Learning a Binding Surface One Swap at a Time: A Minibinder for an Xcc1710-like Protein

The target is an Xcc1710-like domain-containing protein from Piscirickettsiaceae, and the sequence shown may be only one domain of it. The binder is a minibinder of 94 residues. Each step below changes one or more of its residues and compares the result with the working design, meaning the best version so far. Structures and binding changes alike come from computer prediction; none of them was measured in a laboratory.

Target sequence: MKFTEHLNPGVNRIRSYEPNRVRVNQQVISQSCVISQHHLLLDWSVSQLDDLNEQNLSILSDLKPEVLILGTGERQIFPPVTVMQFFIERGISLEVMSNDAACRTYNILTTEDREVVIALIMAPSHD

Starting binder sequence: MIKFKKIEKFYTPALKGYIVAYVYEAKDKKGETPYYELNFFKRKKSGNEPPYSVTVMYENPKGEFELIAKLELDKFNEKKREEVLEEFKKQFLR

In silico complex, binder last:
């Protein structure tokens, strides 16, 4: 029994997370974004859960994820049932967690030969 | 010095699996205190993949993290978890 070195070239990897800042490969992102193995979307205009609507949810479903990870910020917040129903109706598995947990879970799941999309909600600082 | 702490266990319905995180506080060869997170994962049984895997995530003192290693398992129980942790210590800790 031995651990093998894992290299996964050619896919987006999340390298770090801190409140309202994520590093994807060598790019630092300080706004809400959507990340998959092959795509990075910086124009996802969602700064809080209440901003979720059919239009911005369709951006996520159009990537056709097998698993969608929704990071709700610095703590887990369950979205409205209408959001849950949106993905259920489309056969998309939705996982909801804090942004830090989401980033770590994304990296793990990309090693599992699955189509994974992560959406990170980042709110503007008030302090 | 090495500290071993079980952090959390949660289930992910999308993969019919769970993650159990263990945190080590250990010095690397440069005397820095990195930490390692071992995530034990149970797959949906599809294809020819073993049903369990363990991933090693390394986090440096700057908070940057990288998935560095993986172990595939046919079985998972308390005895196997202890064997995996001993192999991790042997392979990644001095």
């Amino acid at each position: 029994m031995k651990f093998t070195e894992h290299l996964n070239p050619g896919v987006n990897r999340i390298r770090s997370y801190e409140p309202n800042r994520v590093r994807v490969n060598q790019q630092v992102i300080s706004q809400s974004c959507v990340i998959s193995q092959h795509h990075l979307l910086l124009d996802w205009s969602v700064s809080q859960l209440d901003d979720l609507n059919e239009q911005n949810l369709s951006i996520l479903s159009d990537l056709k994820p097998e698993v969608l990870i929704l990071g709700t910020g610095e703590r887990q917040i369950f979205p409205p049932v209408t959001v849950m129903q949106f993905f259920i109706e489309r056969g998309i598995s939705l996982e909801v967690m804090s942004n830090d947990a989401a980033c770590r879970t994304y990296n793990i799941l990309t090693t599992e030969d699955r189509e994974v999309v992560i959406a990170l909600i980042m709110a503007p600082s008030h302090d | 010095m090495i500290k071993f702490k079980k952090i959390e266990k949660f289930y992910t319905p999308a993969l019919k699996g769970y993650i159990v995180a263990y945190v080590y506080e250990a010095k690397d060869k440069k005397g820095e205190t990195p930490y390692y997170e071992l995530n034990f994962f149970k797959r949906k049984k599809s294809g020819n993949e073993p049903p369990y895997s363990v991933t090693v995530m390394y986090e440096n003192p700057k908070g940057e993290f990288e998935l560095i290693a993986k172990l595939e398992l046919d079985k998972f129980n308390e005895k196997k978890r202890e064997e995996v942790l001993e192999e991790f210590k042997k392979q990644f800790l001095r």

In the starting model, the binder's strand 5 runs beside the target's N-terminal stretch, with backbone hydrogen bonds from I68 to the target's H6 and from K70 to its T4. Target residue F3 lies among greasy binder side chains: V54 and V56 on strand 4, A69 and L71 on strand 5, and V84, F88 and F92 on helix 1. Charge matters too. Binder E37 and E59 pair with the target's R104, while binder R43 and K70 pair with its E112. At another edge, binder T12 and A14 meet the target's E95.

Step 1. L71 sits on strand 5 of the binder and packs against the target's M1 and F3. The swap is L to I at position 71. Explain whether this variant gains or loses affinity for the target compared with the working design.

Result: Neither; predicted affinity is about the same, and the working design stays as it was. I71 still packs on M1 and F3 and also reaches K2. Leucine and isoleucine are similar in size and equally greasy, which probably explains the small effect.

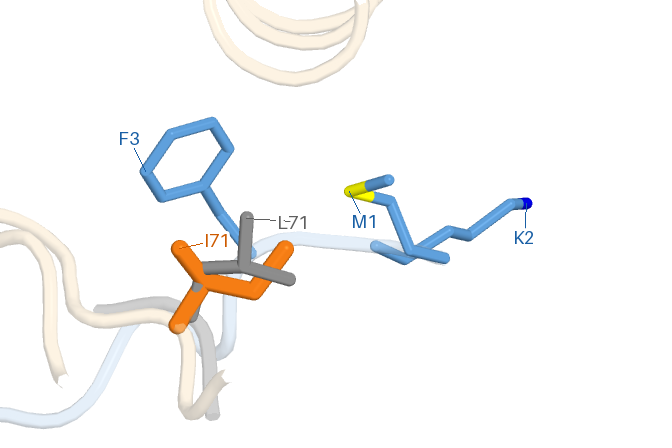
L71I on the binder, with the old side chain in gray, the new one in orange and target residues M1, K2 and F3 in blue. The close-ups each come from a single predicted structure, whose polar contacts are dashed; only those that persist from model to model count as bonds in the text.

Step 2. V56, on strand 4, is one of the small greasy residues resting against the target's F3. The swap is V to Y at position 56. Does this variant bind the target less well than the working design?

Result: Yes, far less well, by prediction, so V56 is kept. The model no longer places the binder dependably, so Y56 has no contacts worth reading. A likely reason is size: tyrosine is much bulkier than valine and may not fit in this spot.

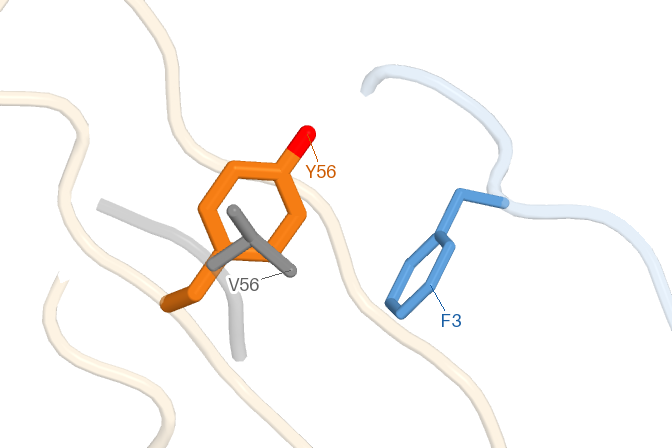
V56Y on the binder, shown near target residue F3.

Step 3. F92 lies near the end of helix 1, where its ring packs on the target's F3. How would binding to the target shift if the binder took on A in place of F at position 92?

Result: It would probably weaken a great deal, and the working design is unchanged. The variant's predicted placement is too uncertain to list new contacts. Alanine has no ring and little greasy surface, so the loss of packing against F3 is a plausible cause.

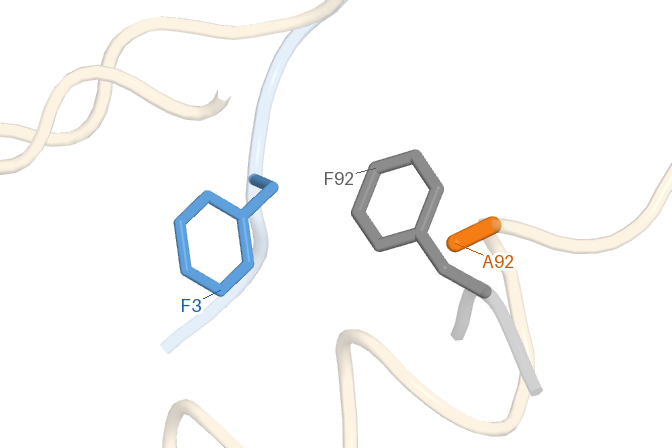
F92A, with the variant laid onto the earlier design's pose, near target residue F3.

Step 4. Two swaps come together: E to L at position 59 and F to Y at position 92. On strand 4, E59 forms a salt bridge with the target's R104; on helix 1, F92 packs on F3. Is complex formation with the target favoured or disfavoured by the pair?

Result: Strongly disfavoured, the prediction says, and neither swap is carried forward. The modelled complex is not reliable enough to show what L59 or Y92 touches. Leucine has no charge to offer R104, which may contribute, but the two effects can't be separated here.

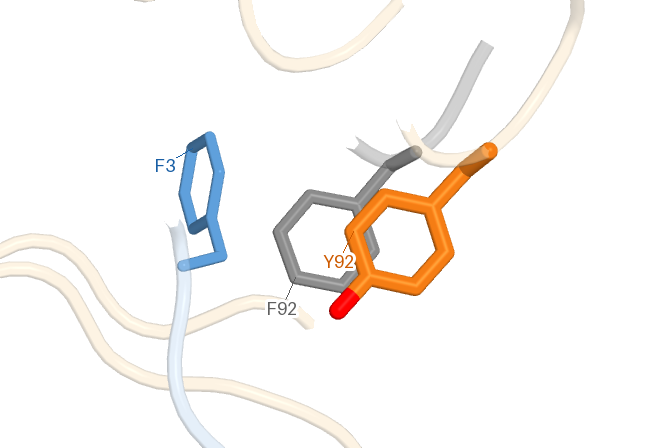
F92Y on the binder, shown near target residue F3.

Step 5. This step joins L to F at position 71 with F to L at position 92. L71 packs on the target's M1 and F3, and F92 also packs on F3, so both swaps alter the greasy surroundings of the same target residue. Is binding impaired by them?

Result: Yes, badly impaired in the prediction, and the working design keeps L71 and F92. No trustworthy arrangement emerges for either new side chain. Moving the aromatic ring from one position to the other may upset the packing, though which swap does the harm is unknown.

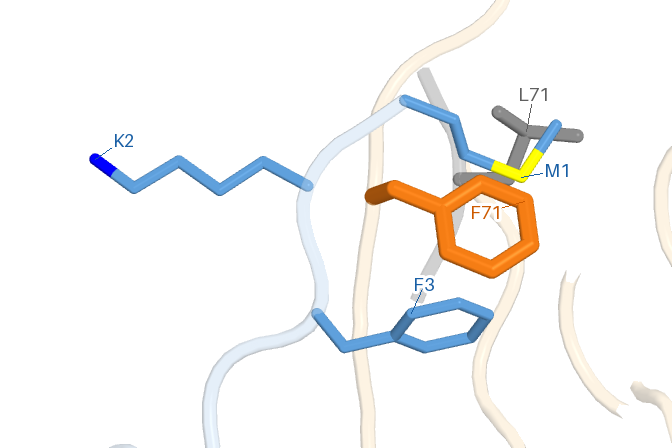
L71F on the binder, shown near target residues M1, K2 and F3.

Step 6. Three swaps are made at once: I to L at position 19, F to T at position 41 and E to P at position 87. I19, on strand 2, only grazes the target's I108. F41, on strand 3, packs on E112. E87, on helix 1, packs on M1, K2 and F3. Explain whether the triple variant gains or loses affinity for the target compared with the working design.

Result: It loses a great deal of predicted affinity, and all three swaps are dropped. The model can't settle on how the partners meet. Proline tends to disrupt helices, so E87P is a reasonable suspect, but nothing here isolates it.

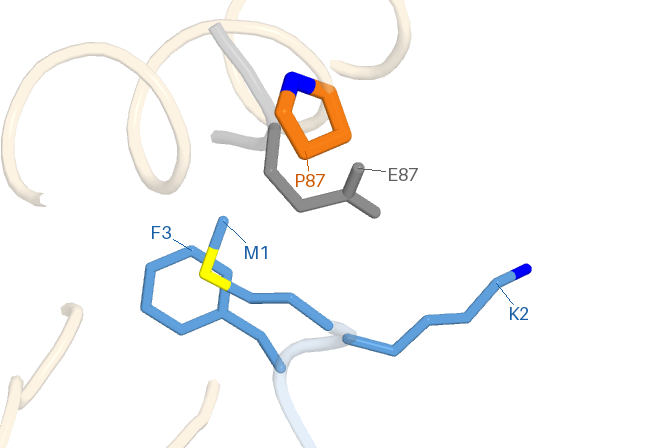
E87P, with the variant laid onto the earlier design's pose, near target residues M1, K2 and F3.

Step 7. Another trio: F to L at position 10, F to W at position 65 and L to A at position 71. F10, on strand 1, has only slight contact with the target's T105. F65, on strand 5, packs on I14, R15, S16 and R104 and shares a backbone hydrogen bond with R15. L71 packs on M1 and F3. Does this variant bind the target less well than the working design?

Result: No, it is predicted to bind better, and all three swaps join the working design. W65 keeps every contact of F65 and adds C103, while A71 still packs on M1 and F3. The larger aromatic surface of tryptophan may help, but credit can't be divided among the three. The gain comes even though the E59 to R104 salt bridge is no longer seen.

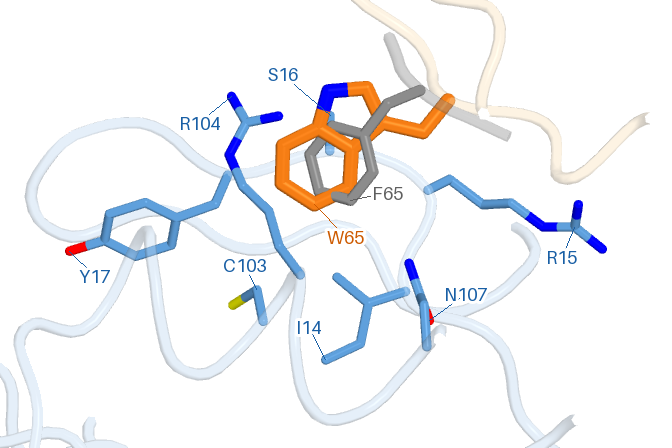
F65W on the binder, shown near target residues I14, R15, S16, Y17, C103, R104 and N107.

Step 8. The swaps are A to E at position 14, K to T at position 70 and Q to L at position 91. A14, in a loop, packs on the target's S93 and E95. K70, on strand 5, pairs with E112 and hydrogen-bonds to T111 as well as to T4. Q91, on helix 1, hydrogen-bonds to the backbone of F3. How would binding to the target shift if the binder took on all three?

Result: It would likely weaken, so the working design stands. T70 keeps one backbone link to T4 but loses the bonds to T111 and the salt bridge with E112. L91 still packs on F3 without the hydrogen bond, and E14 still meets E95. Losing lysine's positive charge beside E112 is one probable cost among three changes.

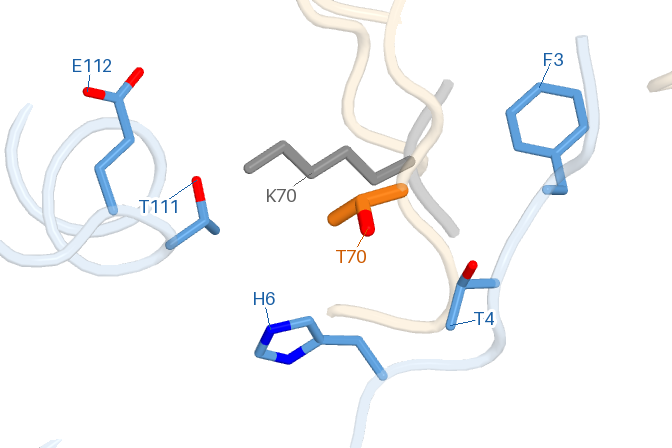
K70T on the binder, shown near target residues F3, T4, H6, T111 and E112.

Step 9. Here L becomes Y at position 15, V becomes T at position 84 and F becomes K at position 92. L15, in a loop, packs on the target's V67 and L109; V84 packs on M1 and F3; F92 packs on F3. Is complex formation with the target favoured or disfavoured by these swaps?

Result: Neither; predicted formation is about unchanged, and the swaps are not adopted. T84 keeps its contacts with M1 and F3, but Y15 and K92 hold no steady contact with the target. The contacts don't explain why so much lost packing costs so little.

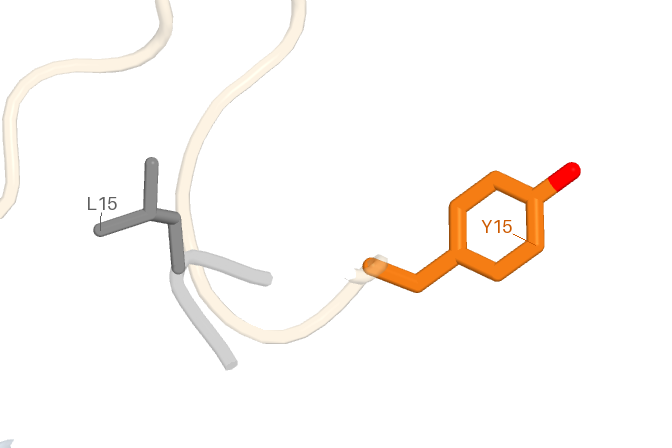
L15Y, with the old binder laid onto the new pose; no target residue is close enough to be drawn.

Step 10. P13 sits in the loop after strand 1, just within reach of the target's E95. The swap is P to K at position 13. Is binding impaired by it?

Result: No, it's preserved, as far as the prediction can tell, and P13 stays. K13 makes no more of E95 than proline did. Opposite charges attract, but a lysine that hardly meets the glutamate probably gains little from it.

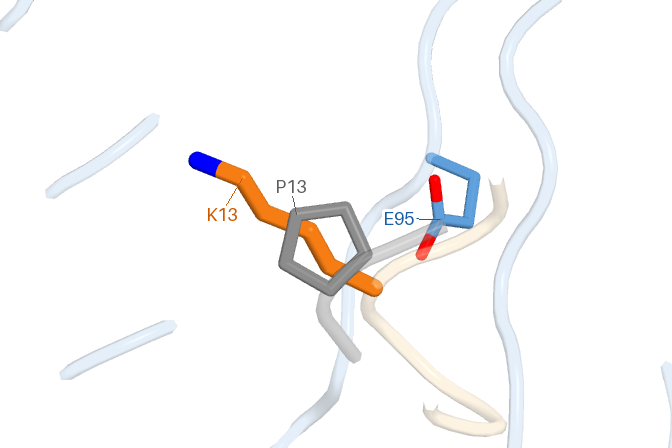
P13K on the binder, shown near target residue E95.

Step 11. Two swaps are paired: T to I at position 12 and R to M at position 43. T12, on strand 1, lightly touches the target's E95. R43, in a loop, forms a salt bridge with E112. Explain whether the variant gains or loses affinity for the target compared with the working design.

Result: It loses predicted affinity, and neither swap is kept. I12 now packs on E95, and M43 packs on E112 without a salt bridge. Methionine carries no charge, so the lost attraction to E112 is a fair explanation, though the pair alone can't prove it.

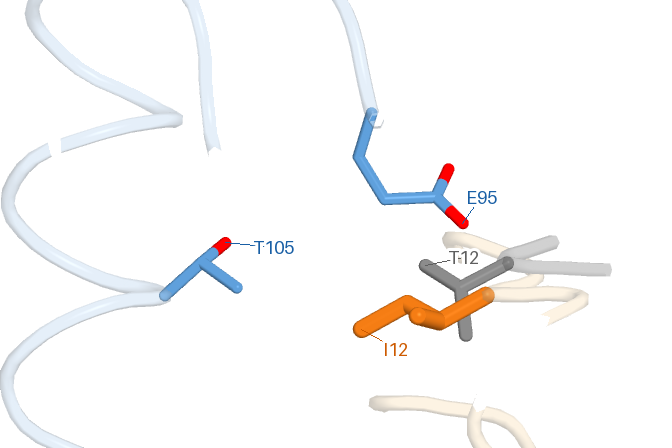
T12I on the binder, shown near target residues E95 and T105.

Step 12. The swaps are A to V at position 14, L to K at position 67 and A to L at position 69. A14 packs on the target's S93 and E95. On strand 5, L67 packs on R13 and N107, and A69 packs on F3. Does this variant bind the target less well than the working design?

Result: Yes, far less well in the prediction, and the working design is untouched. The modelled interface becomes too doubtful to interpret. Lysine at 67 would bring a positive charge toward the target's R13, a likely clash of like charges, but the other two swaps may share the blame.

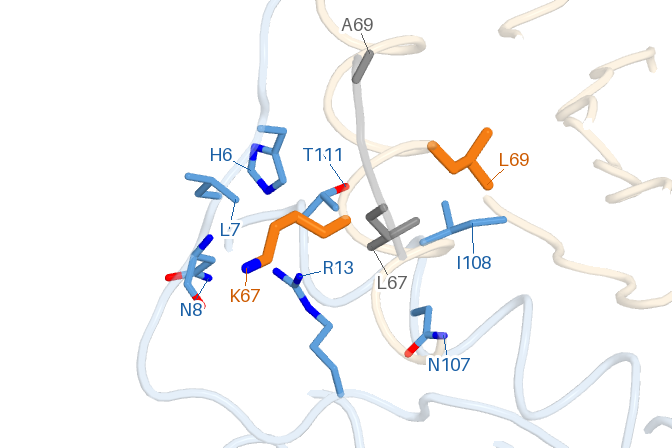
L67K and A69L, with the variant laid onto the earlier design's pose, near target residues H6, L7, N8, R13, N107, I108 and T111.

Step 13. A to L at position 69 appears again, now with K to R at position 70. A69 packs on the target's F3, and K70 holds T4, T111 and E112 as before. How would binding to the target shift if the binder took on both?

Result: It would likely weaken, so A69 and K70 remain. R70 keeps the T4 bonds and the salt bridge with E112 but loses its hydrogen bonds to T111. L69 packs on F3 and E5. Since the charge is retained, the missing T111 bonds or the bulkier residue at 69 may matter; the pair leaves that open.

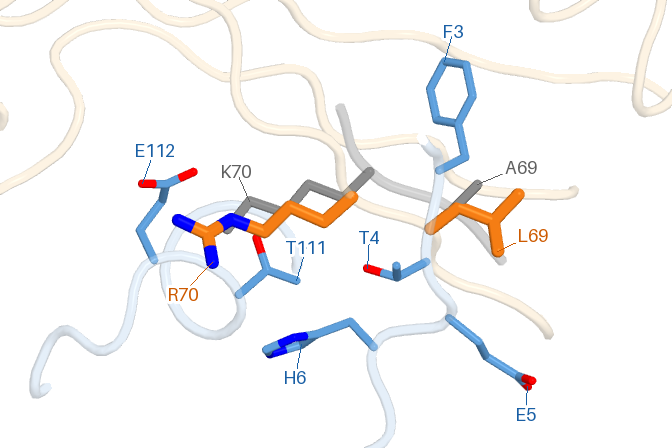
K70R and A69L on the binder, shown near target residues F3, T4, E5, H6, T111 and E112.

Step 14. L73 is near the end of strand 5, at the margin of the interface, where it has only faint contact with the target's M1. The swap is L to I at position 73. Is complex formation with the target favoured or disfavoured by it?

Result: Favoured, and by a large margin in the prediction; I73 joins the working design. Its own contact with M1 is as faint as before. Elsewhere, P13 now packs on E95, A14 on V67 and K44 on R114, while a few other contacts go. The contacts at position 73 don't explain the size of the gain.

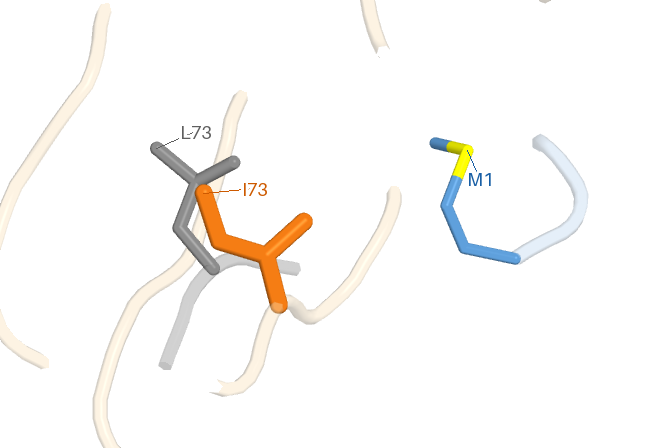
L73I on the binder, shown near target residue M1.

Step 15. M57, on strand 4, lies close to the target's R104 with little real contact. The swap is M to F at position 57. Is binding impaired by it?

Result: Yes, severely impaired by prediction, and M57 is retained. F57 packs on N107, but the nearby salt bridge between E59 and R104 disappears. Phenylalanine is bulkier and more rigid than methionine, so it may disturb its neighbours.

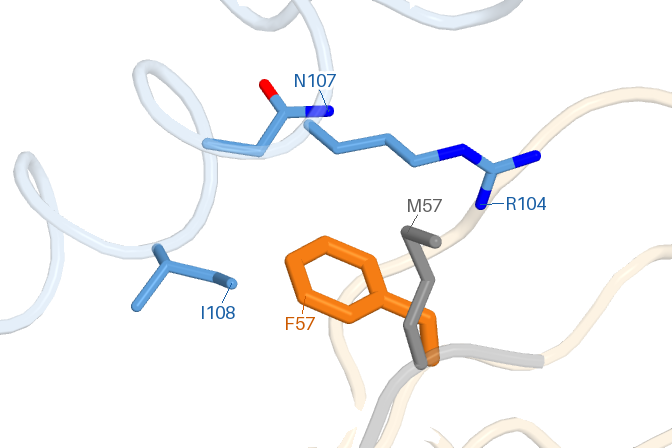
M57F on the binder, shown near target residues R104, N107 and I108.

Step 16. R to M at position 43 returns, this time alone. R43 still forms its salt bridge with the target's E112. Explain whether the variant gains or loses affinity for the target compared with the working design.

Result: It loses much of its predicted affinity, and R43 stays. M43 packs on E112 but can't pair with its charge, the probable root of the loss. Contacts from P13 to E95, A14 to V67 and E59 to R104 vanish as well.

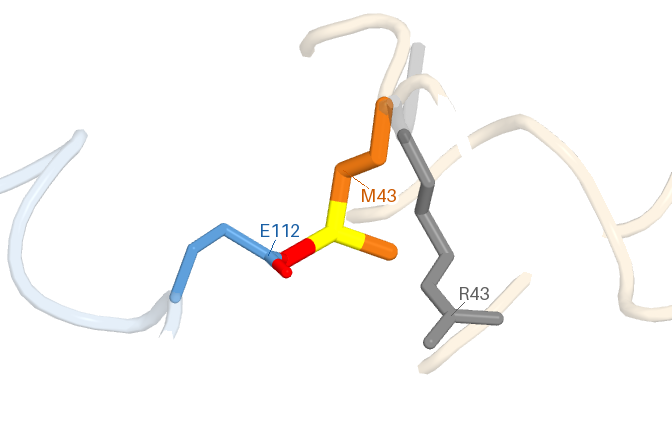
R43M on the binder, shown near target residue E112.

Step 17. T to I at position 12 and P to K at position 13 are now combined. T12 lightly touches the target's E95 and T105, and P13 packs on E95. Does this variant bind the target less well than the working design?

Result: No, it is predicted to bind better, and both swaps are adopted. I12 packs on E95. K13 packs there too, with a backbone hydrogen bond to E95 and a side-chain hydrogen bond to the backbone of L94. Lysine's positive charge probably suits the negative E95. The K70 to E112 salt bridge is lost, yet R43 still pairs with E112.

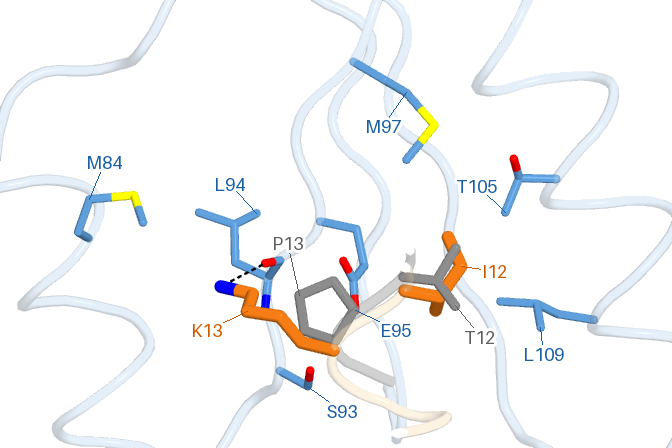
P13K and T12I on the binder, shown near target residues M84, S93, L94, E95, M97, T105 and L109.

The design from step 17 is the best overall, with predicted binding far stronger than the start. It carries six swaps: F10L, T12I, P13K, F65W, L71A and L73I.

Final binder sequence: MIKFKKIEKLYIKALKGYIVAYVYEAKDKKGETPYYELNFFKRKKSGNEPPYSVTVMYENPKGEWELIAKAEIDKFNEKKREEVLEEFKKQFLR

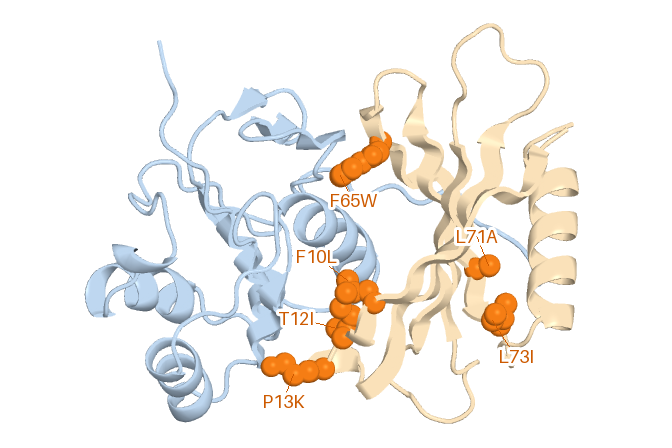
The whole final complex, with the target in pale blue, the binder in pale orange and the side chains that differ from the start as orange spheres.

What this target wants from a binder

Around the target's F3, the predictions favor a greasy surface of modest bulk. V56 should stay small, since tyrosine there is costly on its own. Position 71 accepts leucine or isoleucine, and alanine appears in an improved trio. A69 is best left small, though leucine was tried there only alongside other swaps. F92 is less settled: alanine alone is harmful in the starting design, yet lysine is tolerated later in a set of three.

Around the target's charged residues, the predictions favor opposite charge. R43 facing E112 is the clearest case, because methionine fails both in a pair and alone. Lysine at 70 also looks valuable for its bonds to T4 and T111, though its replacements always came with others. Glutamate at 59 suits R104, with the same caution.

Near R15 and R104, a broad aromatic at 65 is favored, with tryptophan part of an improved trio. Beside E95, isoleucine at 12 and lysine at 13 do well together, while lysine alone was neutral in an earlier design. Isoleucine at 73 is strongly favored for reasons the contacts don't show.

What to avoid, on these predictions, is extra bulk at 56 or 57 and the loss of positive charge at 43. Proline in helix 1 and lysine at 67 are also poor bets, though each was tested only in company.